Target, a two-component system response regulator from Pseudomonadota (possibly just one domain of it): MRILLIEDDMLIGDGIKTGLSKMGFSVDWFTQGRQGKEALYSAPYDAVILDLTLPGMDGRDILREWREKRSA

Starting binder, a nanobody: QVQLVESGGGLVQPGGSLRLSCAASGFTSSINAMAWFRQAPGKEREGVSWLSLSSGSATYVDSVKDRFTISRHNANNTVYLQMNMLKPEDTAIYYCAAIRATILGDYLIILIYWGQGTQVTVSS

The predicted pose of the binder on its target:
């Protein structure tokens, strides 16, 4: 199972990635919303964990863009 | 254990019609939306249609607007994609998806449950 994690805090992000990896998940962790958005478009994920407090882009905006880009 | 069972794919001539079905079962909590995606060879998986299960609102990618219709059976989590006026460029593997979204603390958690896919081939 493949998880997309978008979290800018290095300590929190590492903790989440490490914990989920010990549970047997494959975790792609990005610290910037733009990097996470690019990954979301390039691979099918089974879950997305979005930090709603990301600087520069609201996590809801990332999801909305993903749907709108695919609607074209 | 959530299961999505797709059916209705096949080979059809240009201008023809197919109806895809997706039955979702085994869920223990609400599903926010069900959707159809497709993936042509060498392309990214793209959204085709989205149906909100709470509002009943339907959305379509522009290339299928007025040709495809997403609908649901009132009694269960079965959705359909009626595909009319099919074109060769509609050839793809069509995937059903069930989408759950929830907020946990400062995080939006989106779970995506994928079907196995059903092949649609439009060729003369």
């Amino acid at each position: 199972m493949r998880i997309l994690l978008i979290e800018d805090d290095m300590l929190i992000g590492d903790g989440i990635k490490t914990g989920l990896s010990k549970m047997g998940f494959s975790v792609d962790w990005f610290t910037q919303g733009r990097q996470g958005k690019e990954a979301l478009y390039s691979a099918p994920y089974d879950a997305v964990i979005l930090d709603l407090t990301l600087p520069g882009m609201d996590g809801r905006d990332i999801l909305r863009e993903w749907r709108e880009k695919r609607s074209a | 254990q959530v299961q999505l069972v797709e059916s209705g794919g096949g080979l059809v001539q240009p201008g023809g019609s197919l109806r895809l079905s997706c039955a979702a079962s085994g869920f223990t909590s609400s599903i926010n939306a069900m959707a159809w995606f497709r993936q042509a060879p060498g392309k990214e998986r793209e959204g085709v249609s989205w149906l909100s299960l709470s509002s009943g609102s339907a959305t379509y990618v522009d290339s299928v607007k007025d040709r495809f219709t997403i609908s649901r059976h009132n009694a269960n989590n079965t959705v359909y994609l009626q595909m009319n006026m099919l074109k060769p460029e509609d050839t793809a593997i069509y995937y059903c998806a069930a989408i759950r979204a929830t907020i946990l603390g400062d995080y939006l958690i989106i779970l995506i449950y994928w079907g196995q896919g059903t092949q649609v081939t439009v060729s003369s």

The site ran along target residues P44 to T53. In the starting model, the binder's CDR3 lay beside this stretch like an added β-strand, with D106, L108, I110 and I112 making backbone hydrogen bonds to target L52, L50, V48 and D46, respectively. Binder Y107 reached target E7, and binder W50 rested on target R67.

Nothing was tested at the bench: all structures and effects on binding were computed. Numbering is sequential along each chain, with no antibody scheme applied. Mutations always refer to the binder, and each trial was built on the running best, initially the starting nanobody.

## Trial 1: Positions 103 and 106

The I103V+D106E variant was evaluated, and the predicted change was inconsequential. In CDR3, the smaller V103 still packed against target L52. E106 kept the backbone bond to that residue but lost contact with target T53 and placed its negative charge near target E7 and D51. Like charges repel, though exchanging one acid for another carried no evident cost.

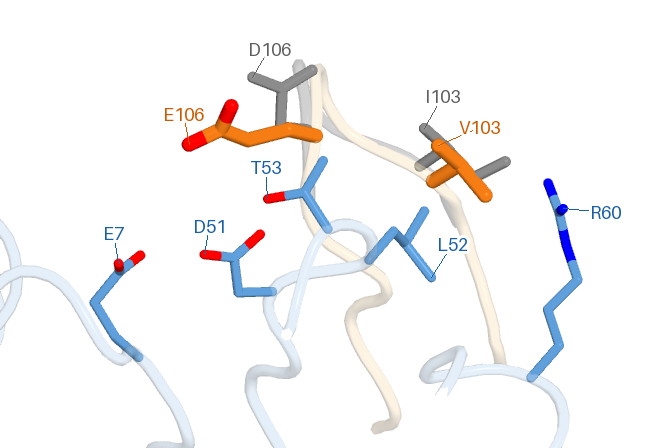
I103V+D106E near target E7, D51, L52 and T53, with old side chains gray, new ones orange and target residues blue. Here and below, any dashes link polar atoms that lie close in one sampled model; some don't hold up in repeat predictions, and the text doesn't count them.

## Trial 2: Positions 110 and 111

Versus the running best, I110T+L111G was predicted to bind far worse. Binder I110 and L111 had packed against target V48 and A47, and the variant could not be placed reliably. Threonine adds polarity, while glycine removes a side chain and loosens the backbone, so either could have undermined the strand.

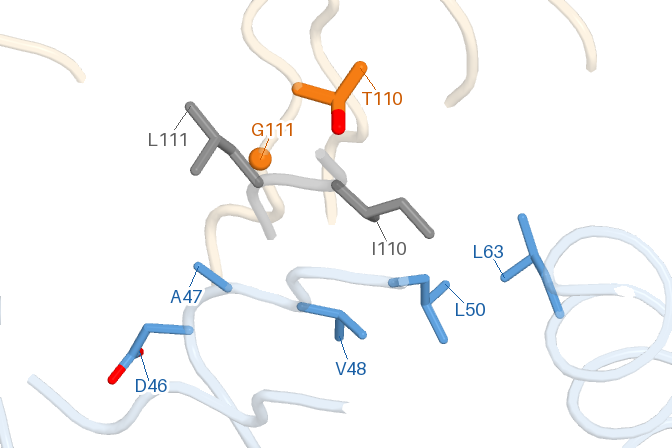
I110T+L111G overlaid on the earlier design's pose, beside target A47 and V48.

## Trial 3: Positions 103 and 107

Given I103L+Y107F, predicted binding stayed about level. L103 only grazed target L52. Without a hydroxyl, F107 lost the hydrogen bond to target E7, but its ring still lay against target E7, I16, I49 and D51. That bond appeared dispensable here.

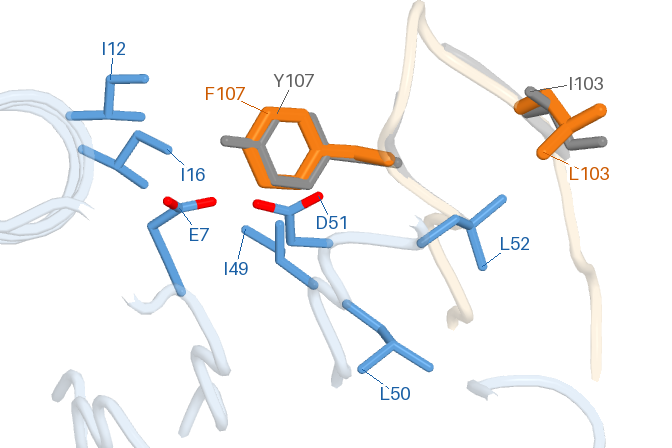
I103L+Y107F with target E7, I16, I49, D51 and L52.

## Trial 4: Positions 103 and 107

The modelled effect of I103P+Y107H was roughly neutral. P103 had no lasting contact with the target, suggesting that packing at this position contributed little. H107 lost target I16 but, like tyrosine, offered a flat ring with a polar group: it hydrogen-bonded to target E7 and packed on I49, L50 and D51.

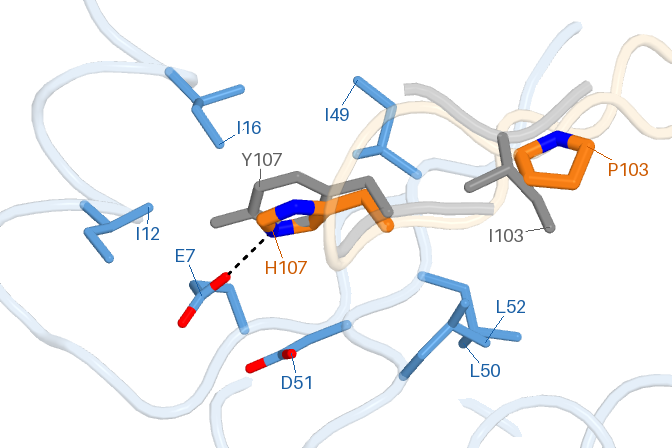
I103P+Y107H with target E7, I16 and I49 to L52.

## Trial 5: Positions 107 and 111

What Y107L+L111V did was reduce predicted binding. The model found no dependable pose, so the new contacts were unknown. Leucine removed the ring that every tolerated residue at 107 had shared, a plausible cause, but valine also shortened the side chain that had covered target A47.

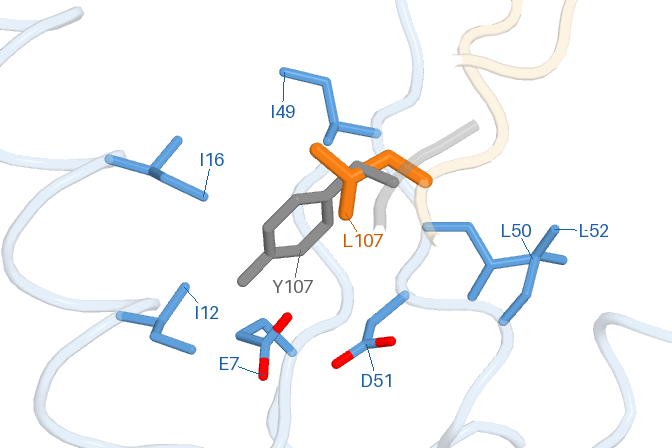
Y107L near target E7, I16, I49 and D51.

## Trial 6: Positions 103 and 112

Computed affinity following I103L+I112L turned out essentially unchanged. L103 again made only glancing contact with target L52. L112 reproduced both the backbone bond and the packing with target D46, so the branching of this aliphatic side chain seemed to matter little.

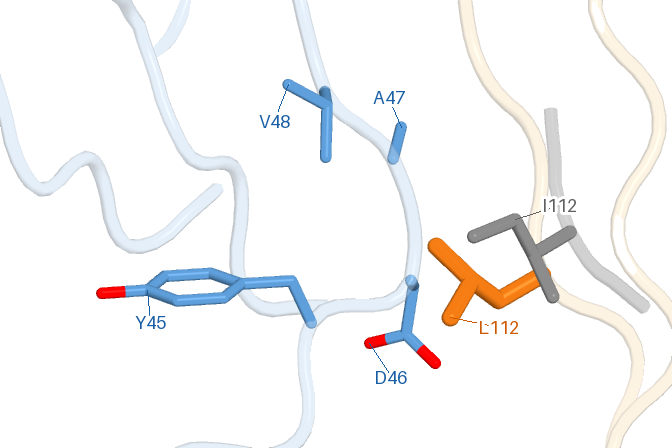
I112L beside target Y45 to V48.

## Trial 7: Positions 111 and 112

For L111Y+I112V, the predicted verdict was detrimental. Y111 gave up leucine's packing on target A47 and merely brushed target D46. V112 kept its backbone bond and added contact with target Y45, while the binder shifted and its S54 met target R70. A poor fit of the bulky ring at 111 was one possible explanation, though neither mutation was tested alone.

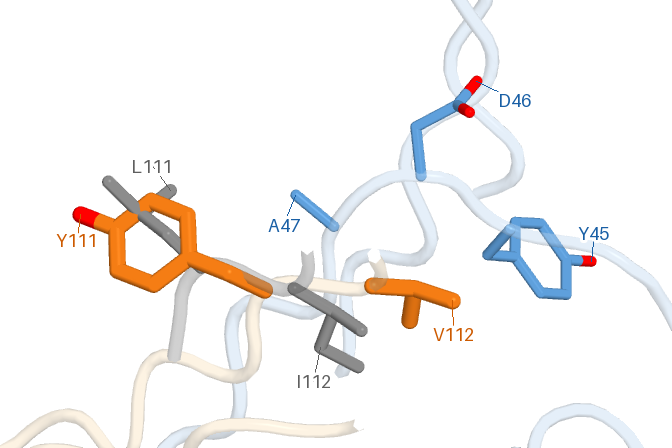
L111Y+I112V with target Y45, D46 and A47.

## Trial 8: Positions 32 and 112

Compared with the running best, N32D+I112Y was predicted to bind better. In CDR1, N32 had made no stable contact, whereas D32 formed a salt bridge with target R67 and packed against it and W66. Y112 kept the backbone bond to target D46, spread its ring over target Y45 and V48, and hydrogen-bonded to the backbone of target L40.

The pose also shifted, letting binder S52 and S54 in CDR2 bond to the backbone of target W66. Either mutation could have driven the gain, and both were carried forward.

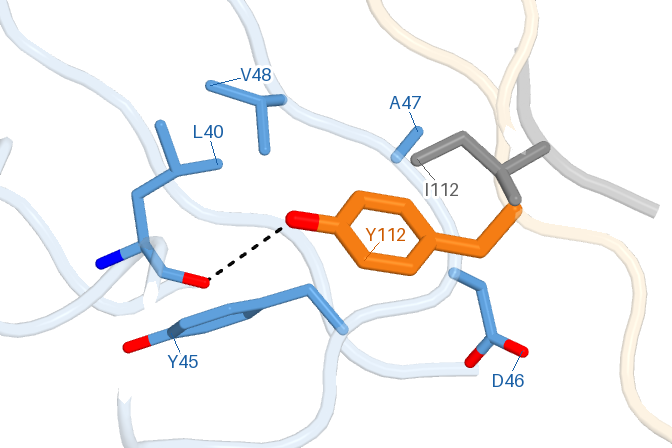
I112Y with target L40, Y45, D46 and V48.

## Trial 9: Positions 107 and 112

With Y107F+Y112G, predicted binding dropped. F107 lost the hydrogen bond to target E7, and G112 retained only its backbone bond to target D46. Framework residue W114 also lost its bond to the backbone of target Y45. Since Y107F had been tolerated in trial 3, stripping the side chain from 112 was the likelier cause.

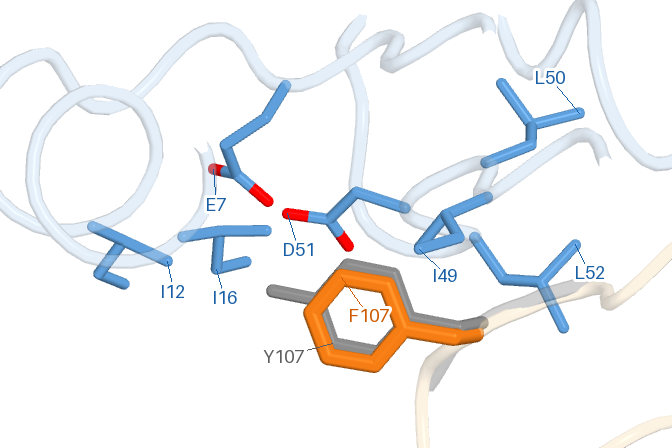
Y107F near target E7, I16, I49 and D51.

## Trial 10: Positions 110 and 112

The effect of I110W+Y112H on predicted binding was strongly detrimental. W110 added target L40 and I62 to isoleucine's contacts with V48 and W66, but such a large ring may have crowded this hydrophobic patch. The shorter H112 no longer reached target L40 or V48. It bonded to the backbone of target Y45, while binder W114 lost its own bond there.

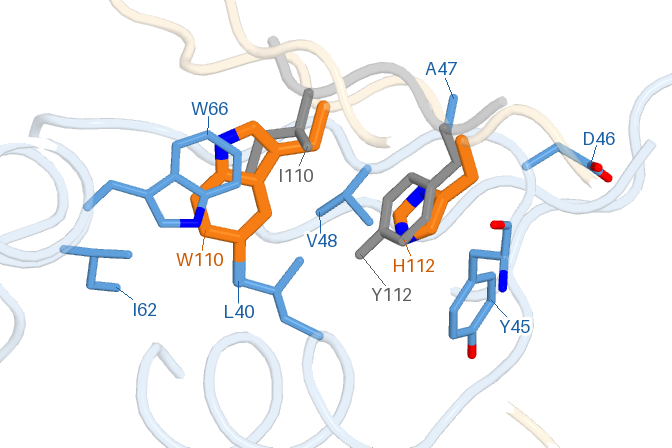
I110W+Y112H with target L40, Y45, V48, I62 and W66.

## Trial 11: Positions 32 and 106

In the model, what D32M+D106W did was weaken binding. M32 packed on target L63, W66 and R67 but, being uncharged, could not keep the salt bridge. Binder S54 and A101 also lost their contacts with that helix. W106 made the same contacts as aspartate, which pointed tentatively to position 32 as the source of the loss.

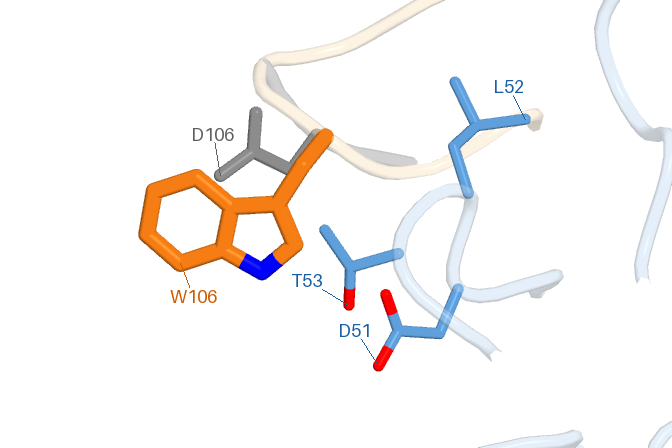
D106W beside target D51, L52 and T53.

## Trial 12: Positions 108 and 112

Predicted affinity following L108P+Y112H turned out far lower, and no reliable pose emerged. Binder L108 had paired with the backbone of target L50 and packed on target L50, L52 and L63. Proline lacks an amide hydrogen and bends strands, so it probably disrupted the pairing, although losing the tyrosine at 112 may have contributed.

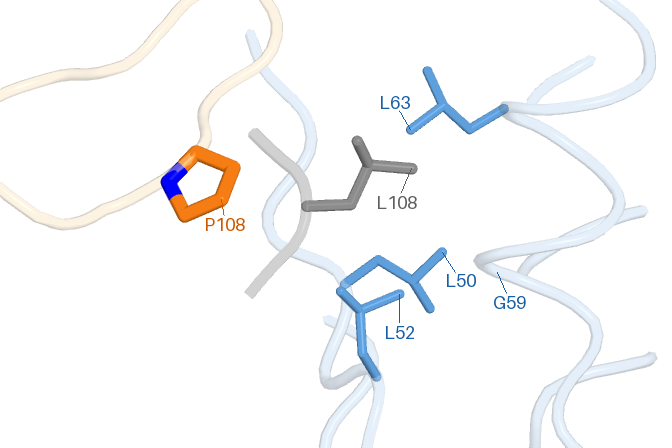
L108P overlaid on the earlier design's pose, near target L50, L52 and L63.

## Trial 13: Positions 106 and 110

For D106R+I110L, the computed verdict was beneficial. R106 kept the backbone bond to target L52 and formed salt bridges with target E7 and D51, the same acids that glutamate had approached in trial 1. L110 preserved isoleucine's contacts with target V48 and W66, and binder A33 gained contact with W66. Charge complementarity was the most natural explanation, though it was not isolated. The pair entered the running best.

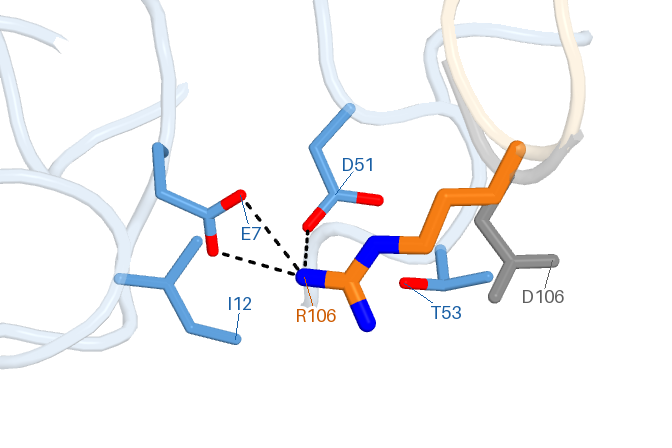
D106R with target E7, D51 and T53.

## Trial 14: Positions 52 and 110

Against the running best, S52A+L110I was expected to bind about equally well. Binder A52 packed on target W66, which serine had only skimmed, and I110 added contact with target L40. Binder S55 and Y112 gained hydrogen bonds, while binder A33 and F37 lost packing. These exchanges apparently balanced out, and neither mutation was kept.

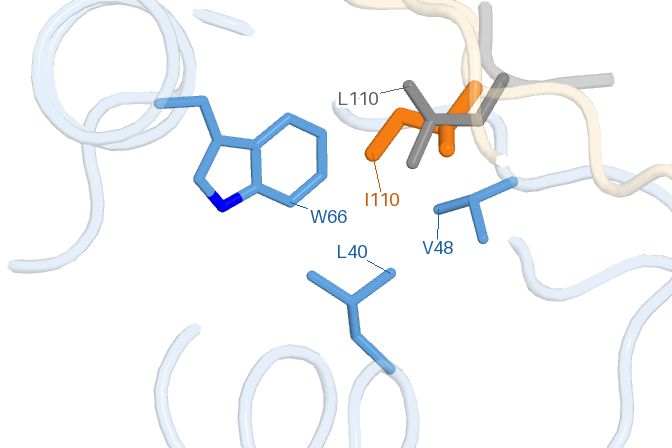
L110I among target L40, V48 and W66.

## Trial 15: Positions 50 and 108

Given W50I+L108R, modelled binding fell sharply. Binder W50 in CDR2 had packed on target Y41, whereas I50 met target L63 and W66 in a shifted pose. R108 kept its backbone bond but lost packing on target L50, and framework residues F37 and G47 lost their contacts. A charge among target leucines was probably costly, as the loss of the large tryptophan may also have been.

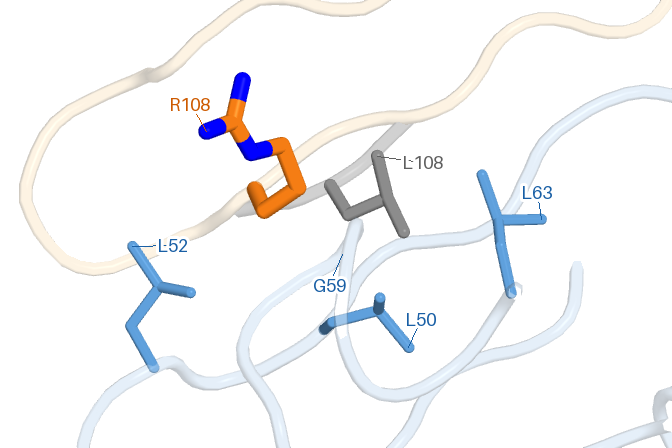
L108R near target L50, L52 and L63.

## Trial 16: Positions 109 and 112

The predicted effect of I109M+Y112T was unfavorable. M109 packed on target I49 as isoleucine had. T112 bonded to the backbone of target Y45 but lost the ring's packing on Y45 and V48, and binder W114 switched its hydrogen bond from target Y45 to D46. The contact changes suggested that threonine was too small to replace tyrosine.

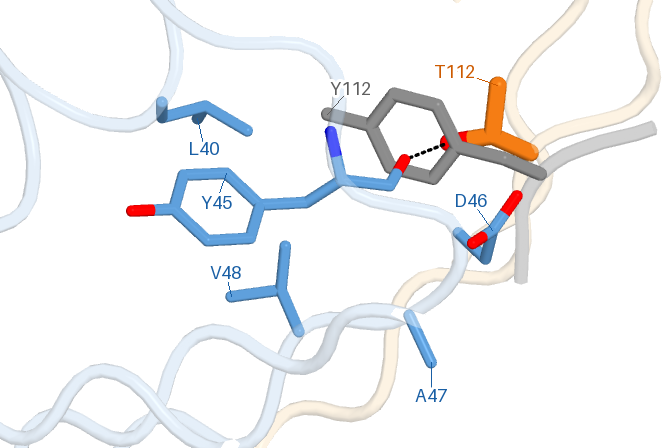
Y112T with target L40, Y45, D46 and V48.

## Trial 17: Positions 54 and 112

What S54E+Y112H did was greatly reduce predicted binding. Binder S54 had hydrogen-bonded to the backbone of target W66. The longer E54 lost that bond and only brushed target W66, K69 and R70, forming no salt bridge. H112 lost target V48, and binder G47 and W114 lost hydrogen bonds. Every variant with H112 fared much worse, but each also carried another mutation.

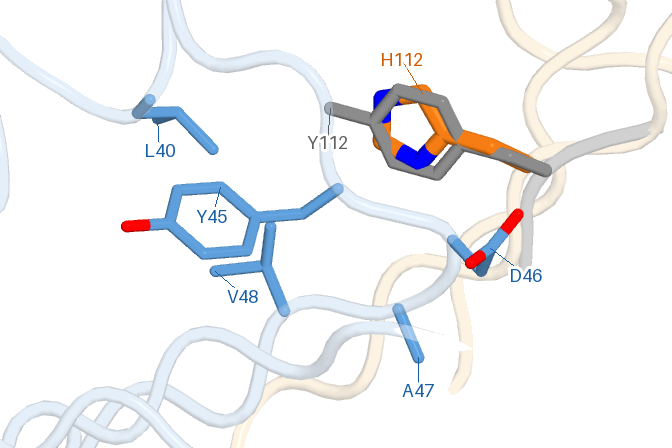
Y112H with target L40, Y45, D46 and V48.

## Trial 18: Positions 57 and 110

Modelled affinity after S57P+L110W came out far lower. Binder position 57 had no persistent target contact before or after, though proline could have strained CDR2. W110 again reached target L40 and I62, while neighboring binder I109 lost its packing on target I49. Together with trial 10, this suggested that tryptophan was too bulky at 110 despite its extra contacts.

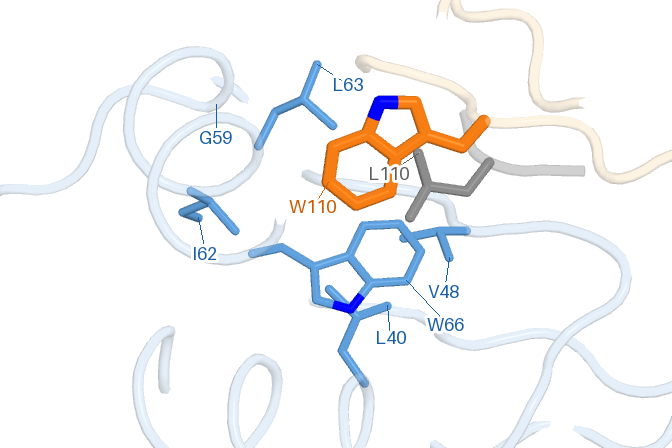
L110W among target L40, V48, I62 and W66.

## Trial 19: Positions 54 and 110

The S54G+L110I variant was evaluated, and the predicted change was beneficial. Binder G54 and S55 both made backbone-to-backbone bonds with target W66. I110 added target L40, and binder Y112 regained its bond to that residue's backbone, while binder A33, F37 and L108 lost some packing.

L110I had brought no net gain alongside S52A, so glycine may have helped by letting CDR2 settle against the helix. The contacts did not establish this, since trial 14 had shown similar gains. Both mutations were kept.

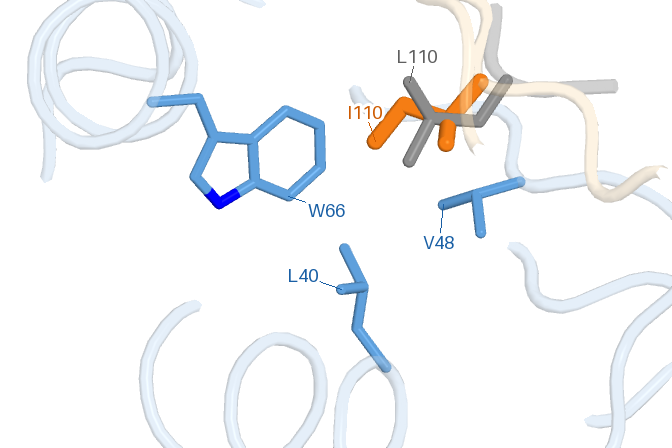
L110I with target L40, V48 and W66.

## What the predictions favor

The best design overall came from trial 19: QVQLVESGGGLVQPGGSLRLSCAASGFTSSIDAMAWFRQAPGKEREGVSWLSLGSGSATYVDSVKDRFTISRHNANNTVYLQMNMLKPEDTAIYYCAAIRATILGRYLIILYYWGQGTQVTVSS

It carried N32D+S54G+D106R+I112Y, with position 110 back to isoleucine. It was predicted to bind far better than the starting nanobody, with a confidently modelled interface.

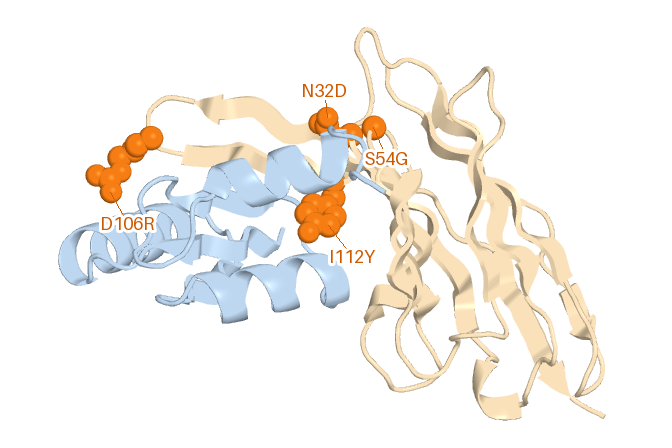
The final complex, with the target pale blue, the binder pale orange and side chains that differ from the start as orange spheres.

The predictions favored a CDR3 strand paired with target D46 to L52 through binder positions 106, 108, 110 and 112. Along it, they favored arginine at 106 near target E7 and D51, a ring at 107, leucine at 108 and 111, isoleucine or leucine at 110, and tyrosine at 112 reaching toward target L40. At the helix carrying target W66 and R67, the preferred design had aspartate at binder 32, tryptophan at 50 and glycine at 54. Position 103 was permissive.

Because mutations came in pairs, the warnings were inferences too. The predictions argued against proline or charge at 108, tryptophan or threonine at 110, glutamate at 54, replacing L111, and glycine, threonine or histidine at 112. Overall, they favored an intact strand with well-fitted hydrophobic side chains, flanked by charges opposite to the target's.